Variants of a nanobody against tubulin-specific chaperone A

The target is tubulin-specific chaperone A from Araneus ventricosus: MPVDSKLLKKQRKSFRTSFTVCAKKIEDELIKKAPQLNKLSILKSQIRDKFARLETCQAEISNLILKVEDAEQAYEEDFLSAEKYRDNYIELCSQIEQMCLKDSSTKDLSEKRI

The starting nanobody, numbered sequentially along its chain, is: EVQLVESGGGLVQPGGSLRLSCAASGFRFGRVSFSWVRQAPGKGLEWIGRIDYRGTTDYNPSLESLVTISRDNSKNTLYLQMNSLRAEDTATYYCARTYMFIDDPDDFGFYYWGQGTTVTVSS

This is the structural model for those sequences.
């Protein structure tokens, strides 16, 4: 029995909200003068899981849209919307990784005694 | 403590230009996205545009040709350049910290605001 695209879109909305709440927690931590790397590591794992669930749902919605005649505009609009979440995910993960690399270099320097 | 301080407002003639500044302190400026918003007397808030930590901008389509947002991370300062000013551009202008991604088009995502700087466009 085919899954109703309206039900999938309601589920996607919940996954998107869960993702966004986690994304905001990451941003709030990243802008602190002294971000906690252990907290960022946990949040990175959490947002990875939330993103994976969102992308699974997104793939099903995309496939349903492509089955409809004259789907080109609807597909393009939905694709661009999904791309915003993908870009945000990649960006946040990159910022966490850069923070970890920078902090590791800074700790090495601060541990040296002259 | 977090501080956002706008400056550069004043009286300007129609057709003129003005550059507003927003000086920031108390957080990692280079990691933060910012917006400019304005409030005309007796009206609600109007979003002008946003700039992310990389310098990528996104503008209110109705203002896009009239405004430019930029940042100088070495000075912890955000700028709004406004051109071809009209009487309806008379407002108090605010800078605000925002989240990088906003998933509700009616939610500007603002969570820290400056005190504002007033721009009056009058003959």
């Amino acid at each position: 029995m085919p899954v109703d695209s309206k039900l999938l879109k309601k589920q996607r909305k919940s996954f998107r909200t869960s993702f966004t709440v986690c994304a905001k927690k990451i941003e709030d931590e990243l802008i602190k003068k002294a971000p906690q790397l252990n907290k960022l590591s946990i949040l990175k794992s959490q947002i990875r899981d939330k993103f994976a669930r969102l992308e699974t749902c997104q793939a099903e919605i995309s496939n349903l849209i492509l089955k409809v005649e004259d789907a080109e505009q609807a597909y393009e609009e939905d694709f661009l919307s999904a791309e915003k979440y993908r870009d945000n995910y990649i960006e946040l993960c990159s910022q966490i990784e850069q923070m970890c690399l920078k902090d590791s270099s800074t700790k090495d320097l601060s541990e040296k005694r002259i | 403590e977090v501080q956002l301080v706008e400056s550069g407002g004043g009286l300007v003639q129609p057709g003129g230009s003005l550059r507003l500044s927003c000086a920031a302190s108390g957080f990692r400026f280079g990691r933060v996205s910012f917006s400019w918003v304005r409030q005309a007397p007796g009206k609600g808030l109007e979003w002008i545009g946003r700039i992310d930590y990389r310098g990528t901008t996104d503008y209110n389509p109705s203002l896009e040709s009239l405004v430019t947002i930029s940042r100088d991370n070495s000075k912890n300062t955000l700028y709004l350049q406004m051109n071809s000013l009209r009487a309806e551009d008379t407002a108090t202008y605010y800078c605000a910290r925002t989240y990088m991604f906003i998933d509700d088009p009616d939610d500007f995502g603002f969570y820290y605001w400056g005190q504002g700087t007033t721009v009056t466009v009058s003959s």

All structures and binding effects described here are computed, and none is measured.

The starting design is our template, the best design so far. Its F101, in CDR3, rests against target K84, Y85 and N88. Is the F101K mutant a poorer binder than the template?

Prediction: Yes, a poorer binder. It cannot be placed on the target with confidence. A flexible, charged lysine probably makes a poor substitute for the broad face of the ring.

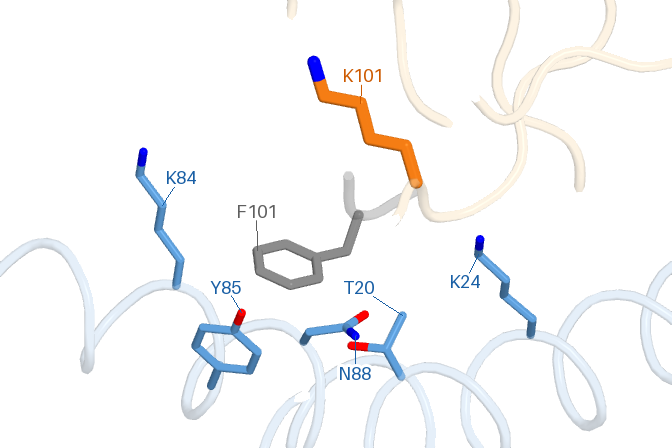
F101K laid onto the template's pose, with the old side chain gray, the new one orange, and target residues including K84, Y85 and N88 blue. Only one of the repeated predictions is pictured each time, with dashes for its possible hydrogen bonds; the text counts only contacts that most of the models share.

F101G removes that same side chain from target K84, Y85 and N88 altogether. What is your verdict: tighter, looser or the same binding?

Prediction: Looser, again without a reliable pose. Glycine brings no charge, so loss of the ring's packing is the simplest reading of both results.

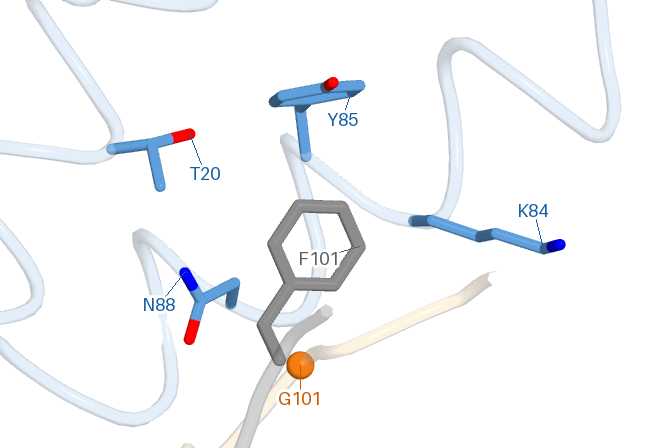
F101G laid onto the template's pose, beside target K84, Y85 and N88.

In CDR1, R28 lies against target I31, K32 and K33, near the like-charged K102. It hydrogen-bonds to the K32 backbone, and its own backbone bonds to that of I31. Is binding preserved in R28H?

Prediction: Yes, essentially preserved. Histidine keeps only the backbone bond to I31, while binder R31 gains a hydrogen bond to the backbone of target L30. The arginine side chain seems dispensable, but the template stays as it is.

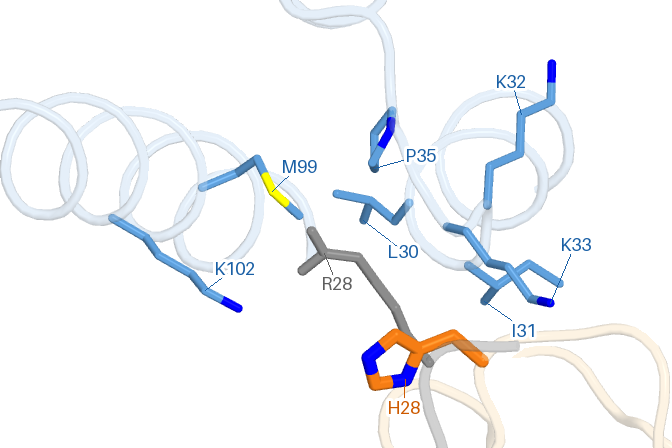
R28H among target residues including I31, K32, K33 and K102.

Y99, in CDR3, covers target K24, E27 and D28 and hydrogen-bonds to D28. After Y99E, does the nanobody bind more or less avidly?

Prediction: Less avidly, it seems. The modelled complex is too uncertain to read contacts from. Losing the ring likely costs packing, and glutamate may be repelled by E27 and D28.

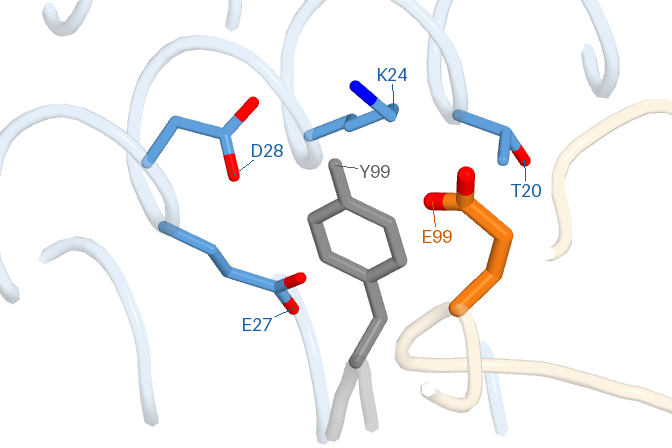
Y99E with target T20, K24, E27 and D28.

Y53, in CDR2, leans on target E91 and Q95 and hydrogen-bonds to E91. Before we order Y53K, does the change hurt binding?

Prediction: Yes, binding suffers. Lysine could in principle pair with E91, yet no dependable pose emerges. An opposite charge apparently cannot replace the fit of the tyrosine.

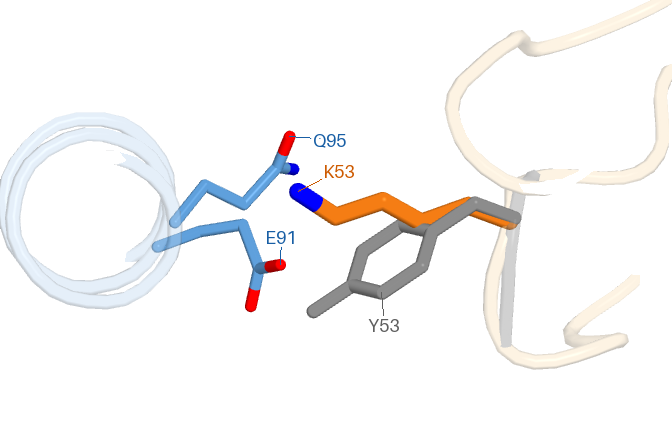
Y53K laid onto the template's pose, beside target E91 and Q95.

Return to binder F101 and its seat on target K84, Y85 and N88. Does F101R make the nanobody stickier?

Prediction: No, less sticky, and its placement is uncertain. Arginine has a flat end that can stack, but it also brings positive charge toward K84. Together with lysine and glycine, it suggests that this patch prefers a large, uncharged ring.

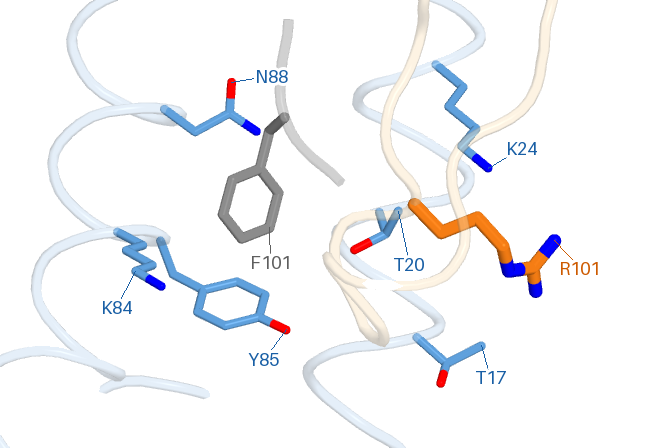
F101R laid onto the template's pose, near target K24, K84, Y85 and N88.

V32, in CDR1, presses against target I31. Is the V32A mutant a poorer binder than the template?

Prediction: No, a far better binder. Alanine only grazes I31, but salt bridges appear from binder R97 to target D28 and from binder D107 to target K24. The smaller side chain may let the nanobody settle so that CDR3 reaches this helix more easily. V32A enters the template.

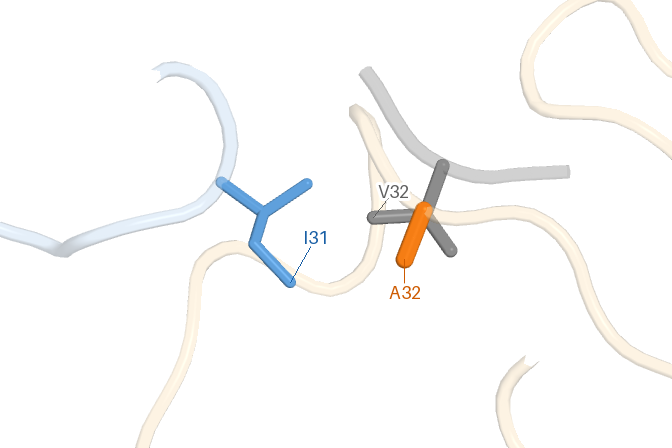
V32A beside target I31.

In this template, F27 of CDR1 also contacts target I31. Does F27P give tighter, looser or the same binding?

Prediction: Much looser, with no trustworthy pose. Proline removes the aromatic ring and restricts the backbone, so it may both uncover I31 and distort CDR1. This mutant cannot separate those effects.

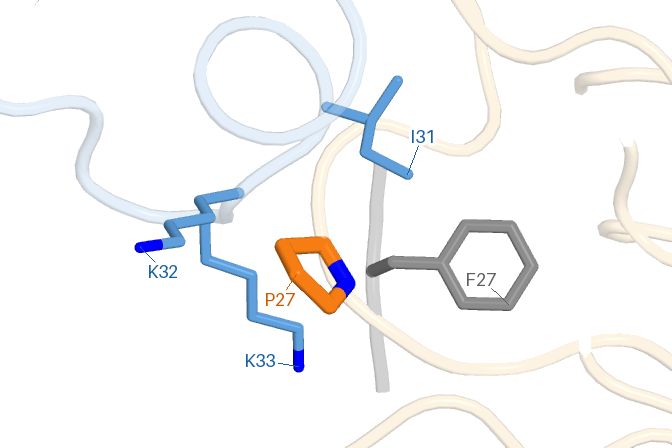
F27P laid onto the template's pose, beside target I31, K32 and K33.

F110, in CDR3, makes no consistent contact with the target. Is binding preserved in F110G?

Prediction: Preserved and improved. Glycine makes no consistent contact either, so the contacts do not explain the gain. Perhaps removing the ring lets the loop adopt a more suitable shape. The template becomes V32A+F110G.

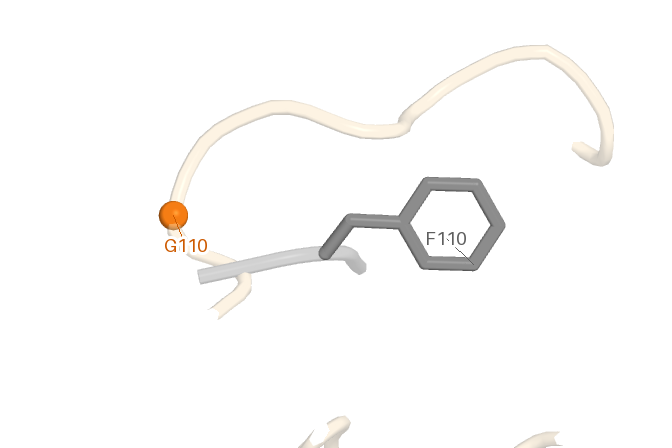
F110G with the old binder laid onto the new pose, and no target residue near enough to draw.

Binder Y99 still spans target K24, E27 and D28, with its hydrogen bond to D28. After Y99W, is binding more or less avid?

Prediction: Apparently neither; it looks unchanged. Tryptophan covers the same residues without the hydrogen bond. Elsewhere, binder A32 settles against target I31, and binder D103 gains a hydrogen bond to target T20. An aromatic surface seems to matter more here than the hydroxyl. The template keeps tyrosine.

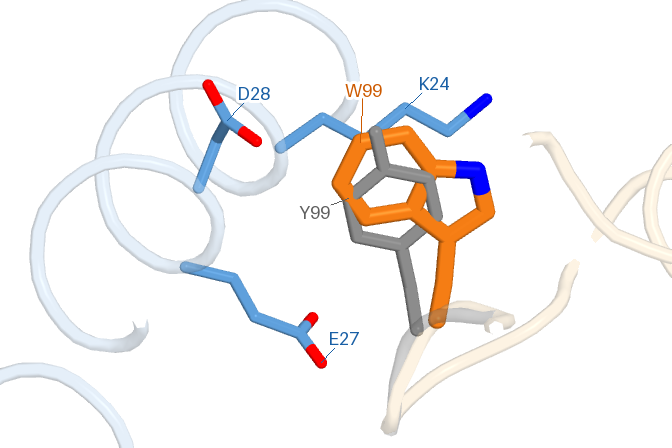
Y99W with target K24, E27 and D28.

Y99R puts a positive side chain where the tyrosine meets target K24, E27 and D28. If we order this mutant, should we expect it to hurt binding?

Prediction: Yes, binding suffers badly. Arginine lies against E27 and forms a salt bridge with it, but gives up K24 and D28, and binder Y53 loses its packing against target Q95. Both charges tried at position 99 fare poorly while tryptophan holds up, which points to a need for broad aromatic contact even on this charged surface.

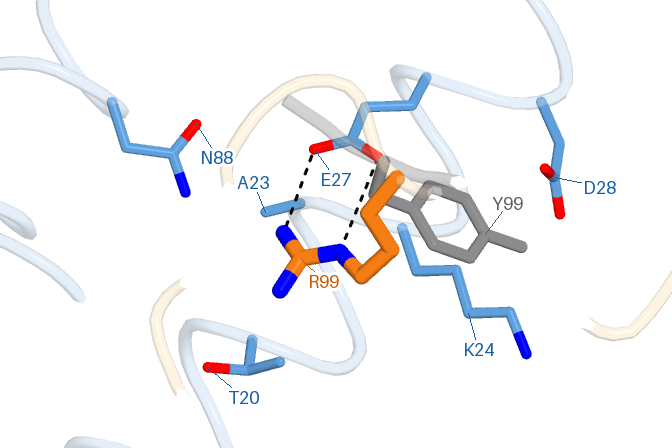
Y99R among target residues including K24, E27 and D28.

Binder R28 now hydrogen-bonds to the backbones of target L30 and I31, lies along I31, K32 and K33, and remains near target K102. Does reversing its charge with R28E make the nanobody stickier?

Prediction: No, about equally sticky. Glutamate keeps the backbone bond to I31, touches I31 and K33, and forms a salt bridge with K33, while binder R31 takes over the bond to L30. Arginine, histidine and glutamate all share the backbone bond, which may be what counts here. R28 stays.

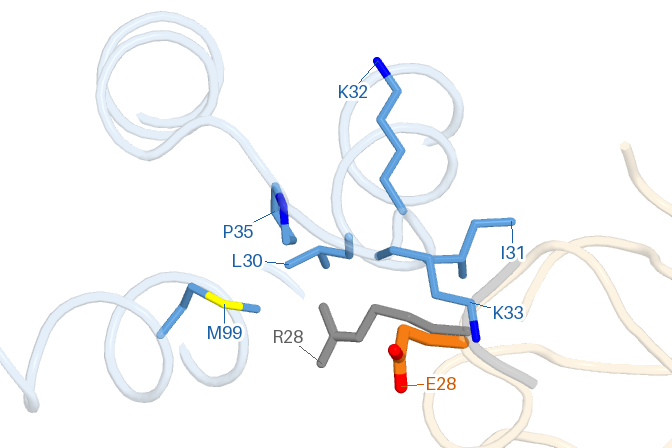
R28E among target residues including L30, I31, K32 and K33.

The binder's R31, in CDR1, rests on the target's I31. Is R31T a poorer binder than the template?

Prediction: Yes, a poorer binder. Threonine merely brushes target L30, I31 and Q95, and binder R97 loses its salt bridge to target D28. The short, branched side chain probably cannot supply the same packing, and may shift the fit of CDR3.

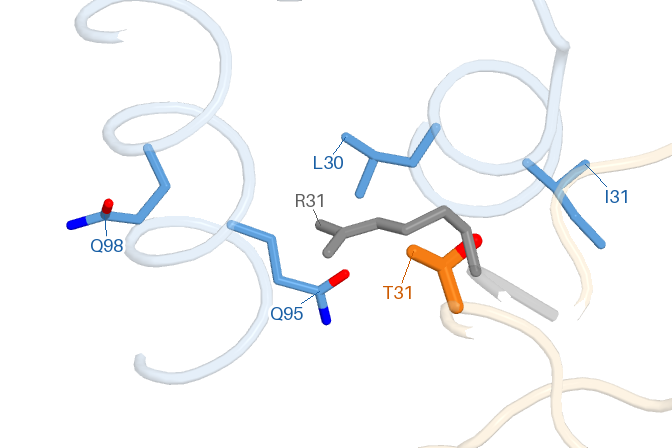
R31T with target L30, I31, Q95 and Q98.

R97, at the base of CDR3, makes that salt bridge to target D28 and also touches target I31. Your verdict on R97W: tighter, looser or the same?

Prediction: Looser. Tryptophan still touches I31, and binder A32 gains packing there, but the salt bridge is gone and binder Y53 no longer rests on target Q95. Added hydrophobic bulk seems not to repay the lost charge pair.

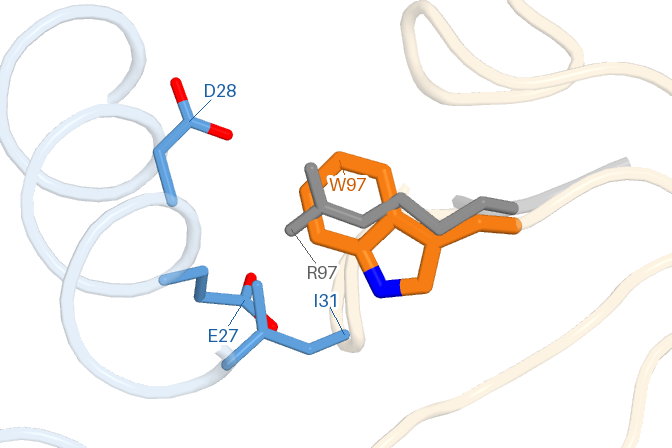
R97W with target E27, D28 and I31.

D103, in CDR3, sits against target Y85 and hydrogen-bonds to it. Is binding preserved in D103P?

Prediction: Preserved and improved. Proline stays against Y85 without the hydrogen bond, and binder R97 gains packing against target D28. Its nonpolar ring may suit the tyrosine, and its restricted backbone may steady the loop. D103P joins the template.

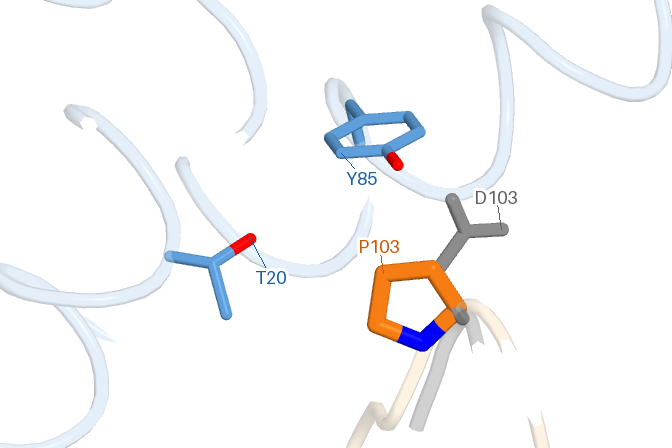
D103P with target T20 and Y85.

P103E replaces the proline lying on target Y85 with an acid longer than the original aspartate. Does the nanobody then bind more or less avidly?

Prediction: Less avidly, it seems. Glutamate touches and hydrogen-bonds to both target T20 and Y85. However, binder R97 and M100 lose their packing against target D28 and E27 respectively, and the backbone of binder G109 loses its hydrogen bond to target K24. Both acids trail proline, which suggests that loop shape outweighs local hydrogen bonds here.

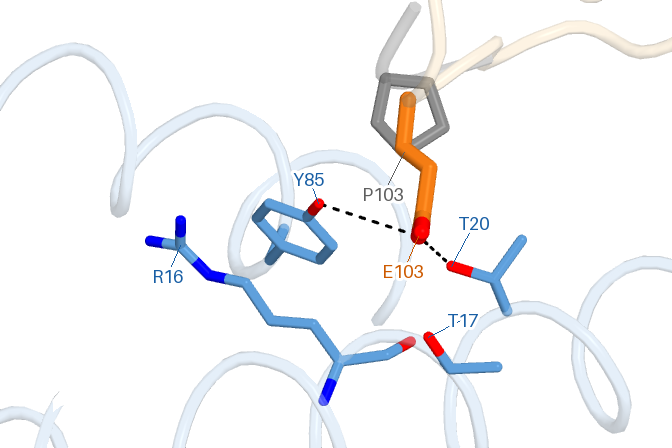
P103E with target R16, T17, T20 and Y85.

The best design is V32A+D103P+F110G, which has a confidently modelled interface and is predicted to bind far better than the start: EVQLVESGGGLVQPGGSLRLSCAASGFRFGRASFSWVRQAPGKGLEWIGRIDYRGTTDYNPSLESLVTISRDNSKNTLYLQMNSLRAEDTATYYCARTYMFIPDPDDFGGYYWGQGTTVTVSS

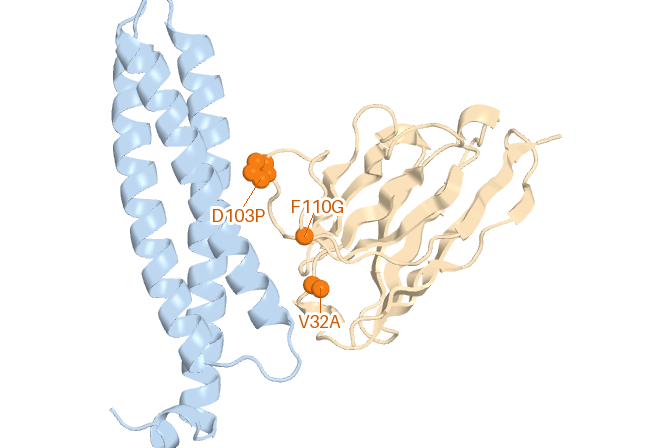
The whole final complex, with the target pale blue, the binder pale orange, and side chains that differ from the start as orange spheres.

What, then, does this target want? The predictions favor aromatic side chains on the binder: F27 against target I31, Y53 against E91 and Q95, tyrosine or tryptophan at 99 across K24, E27 and D28, and F101 against K84, Y85 and N88. They also favor arginine at binder positions 31 and 97, the latter paired with target D28. Binder R54 pairs with target E91, and binder M100 lies against target E27, E91 and L92, though no mutant tests either. Binder position 28 bonds through its backbone and tolerates either charge.

Around these contacts, the predictions favor a small alanine at binder position 32, proline at 103 and glycine at 110, probably because they help the loops fit. They argue against replacing the contacting rings with charged residues, even where a salt bridge looks available, and against glycine at 101, proline at 27, threonine at 31, tryptophan at 97 or an acid at 103.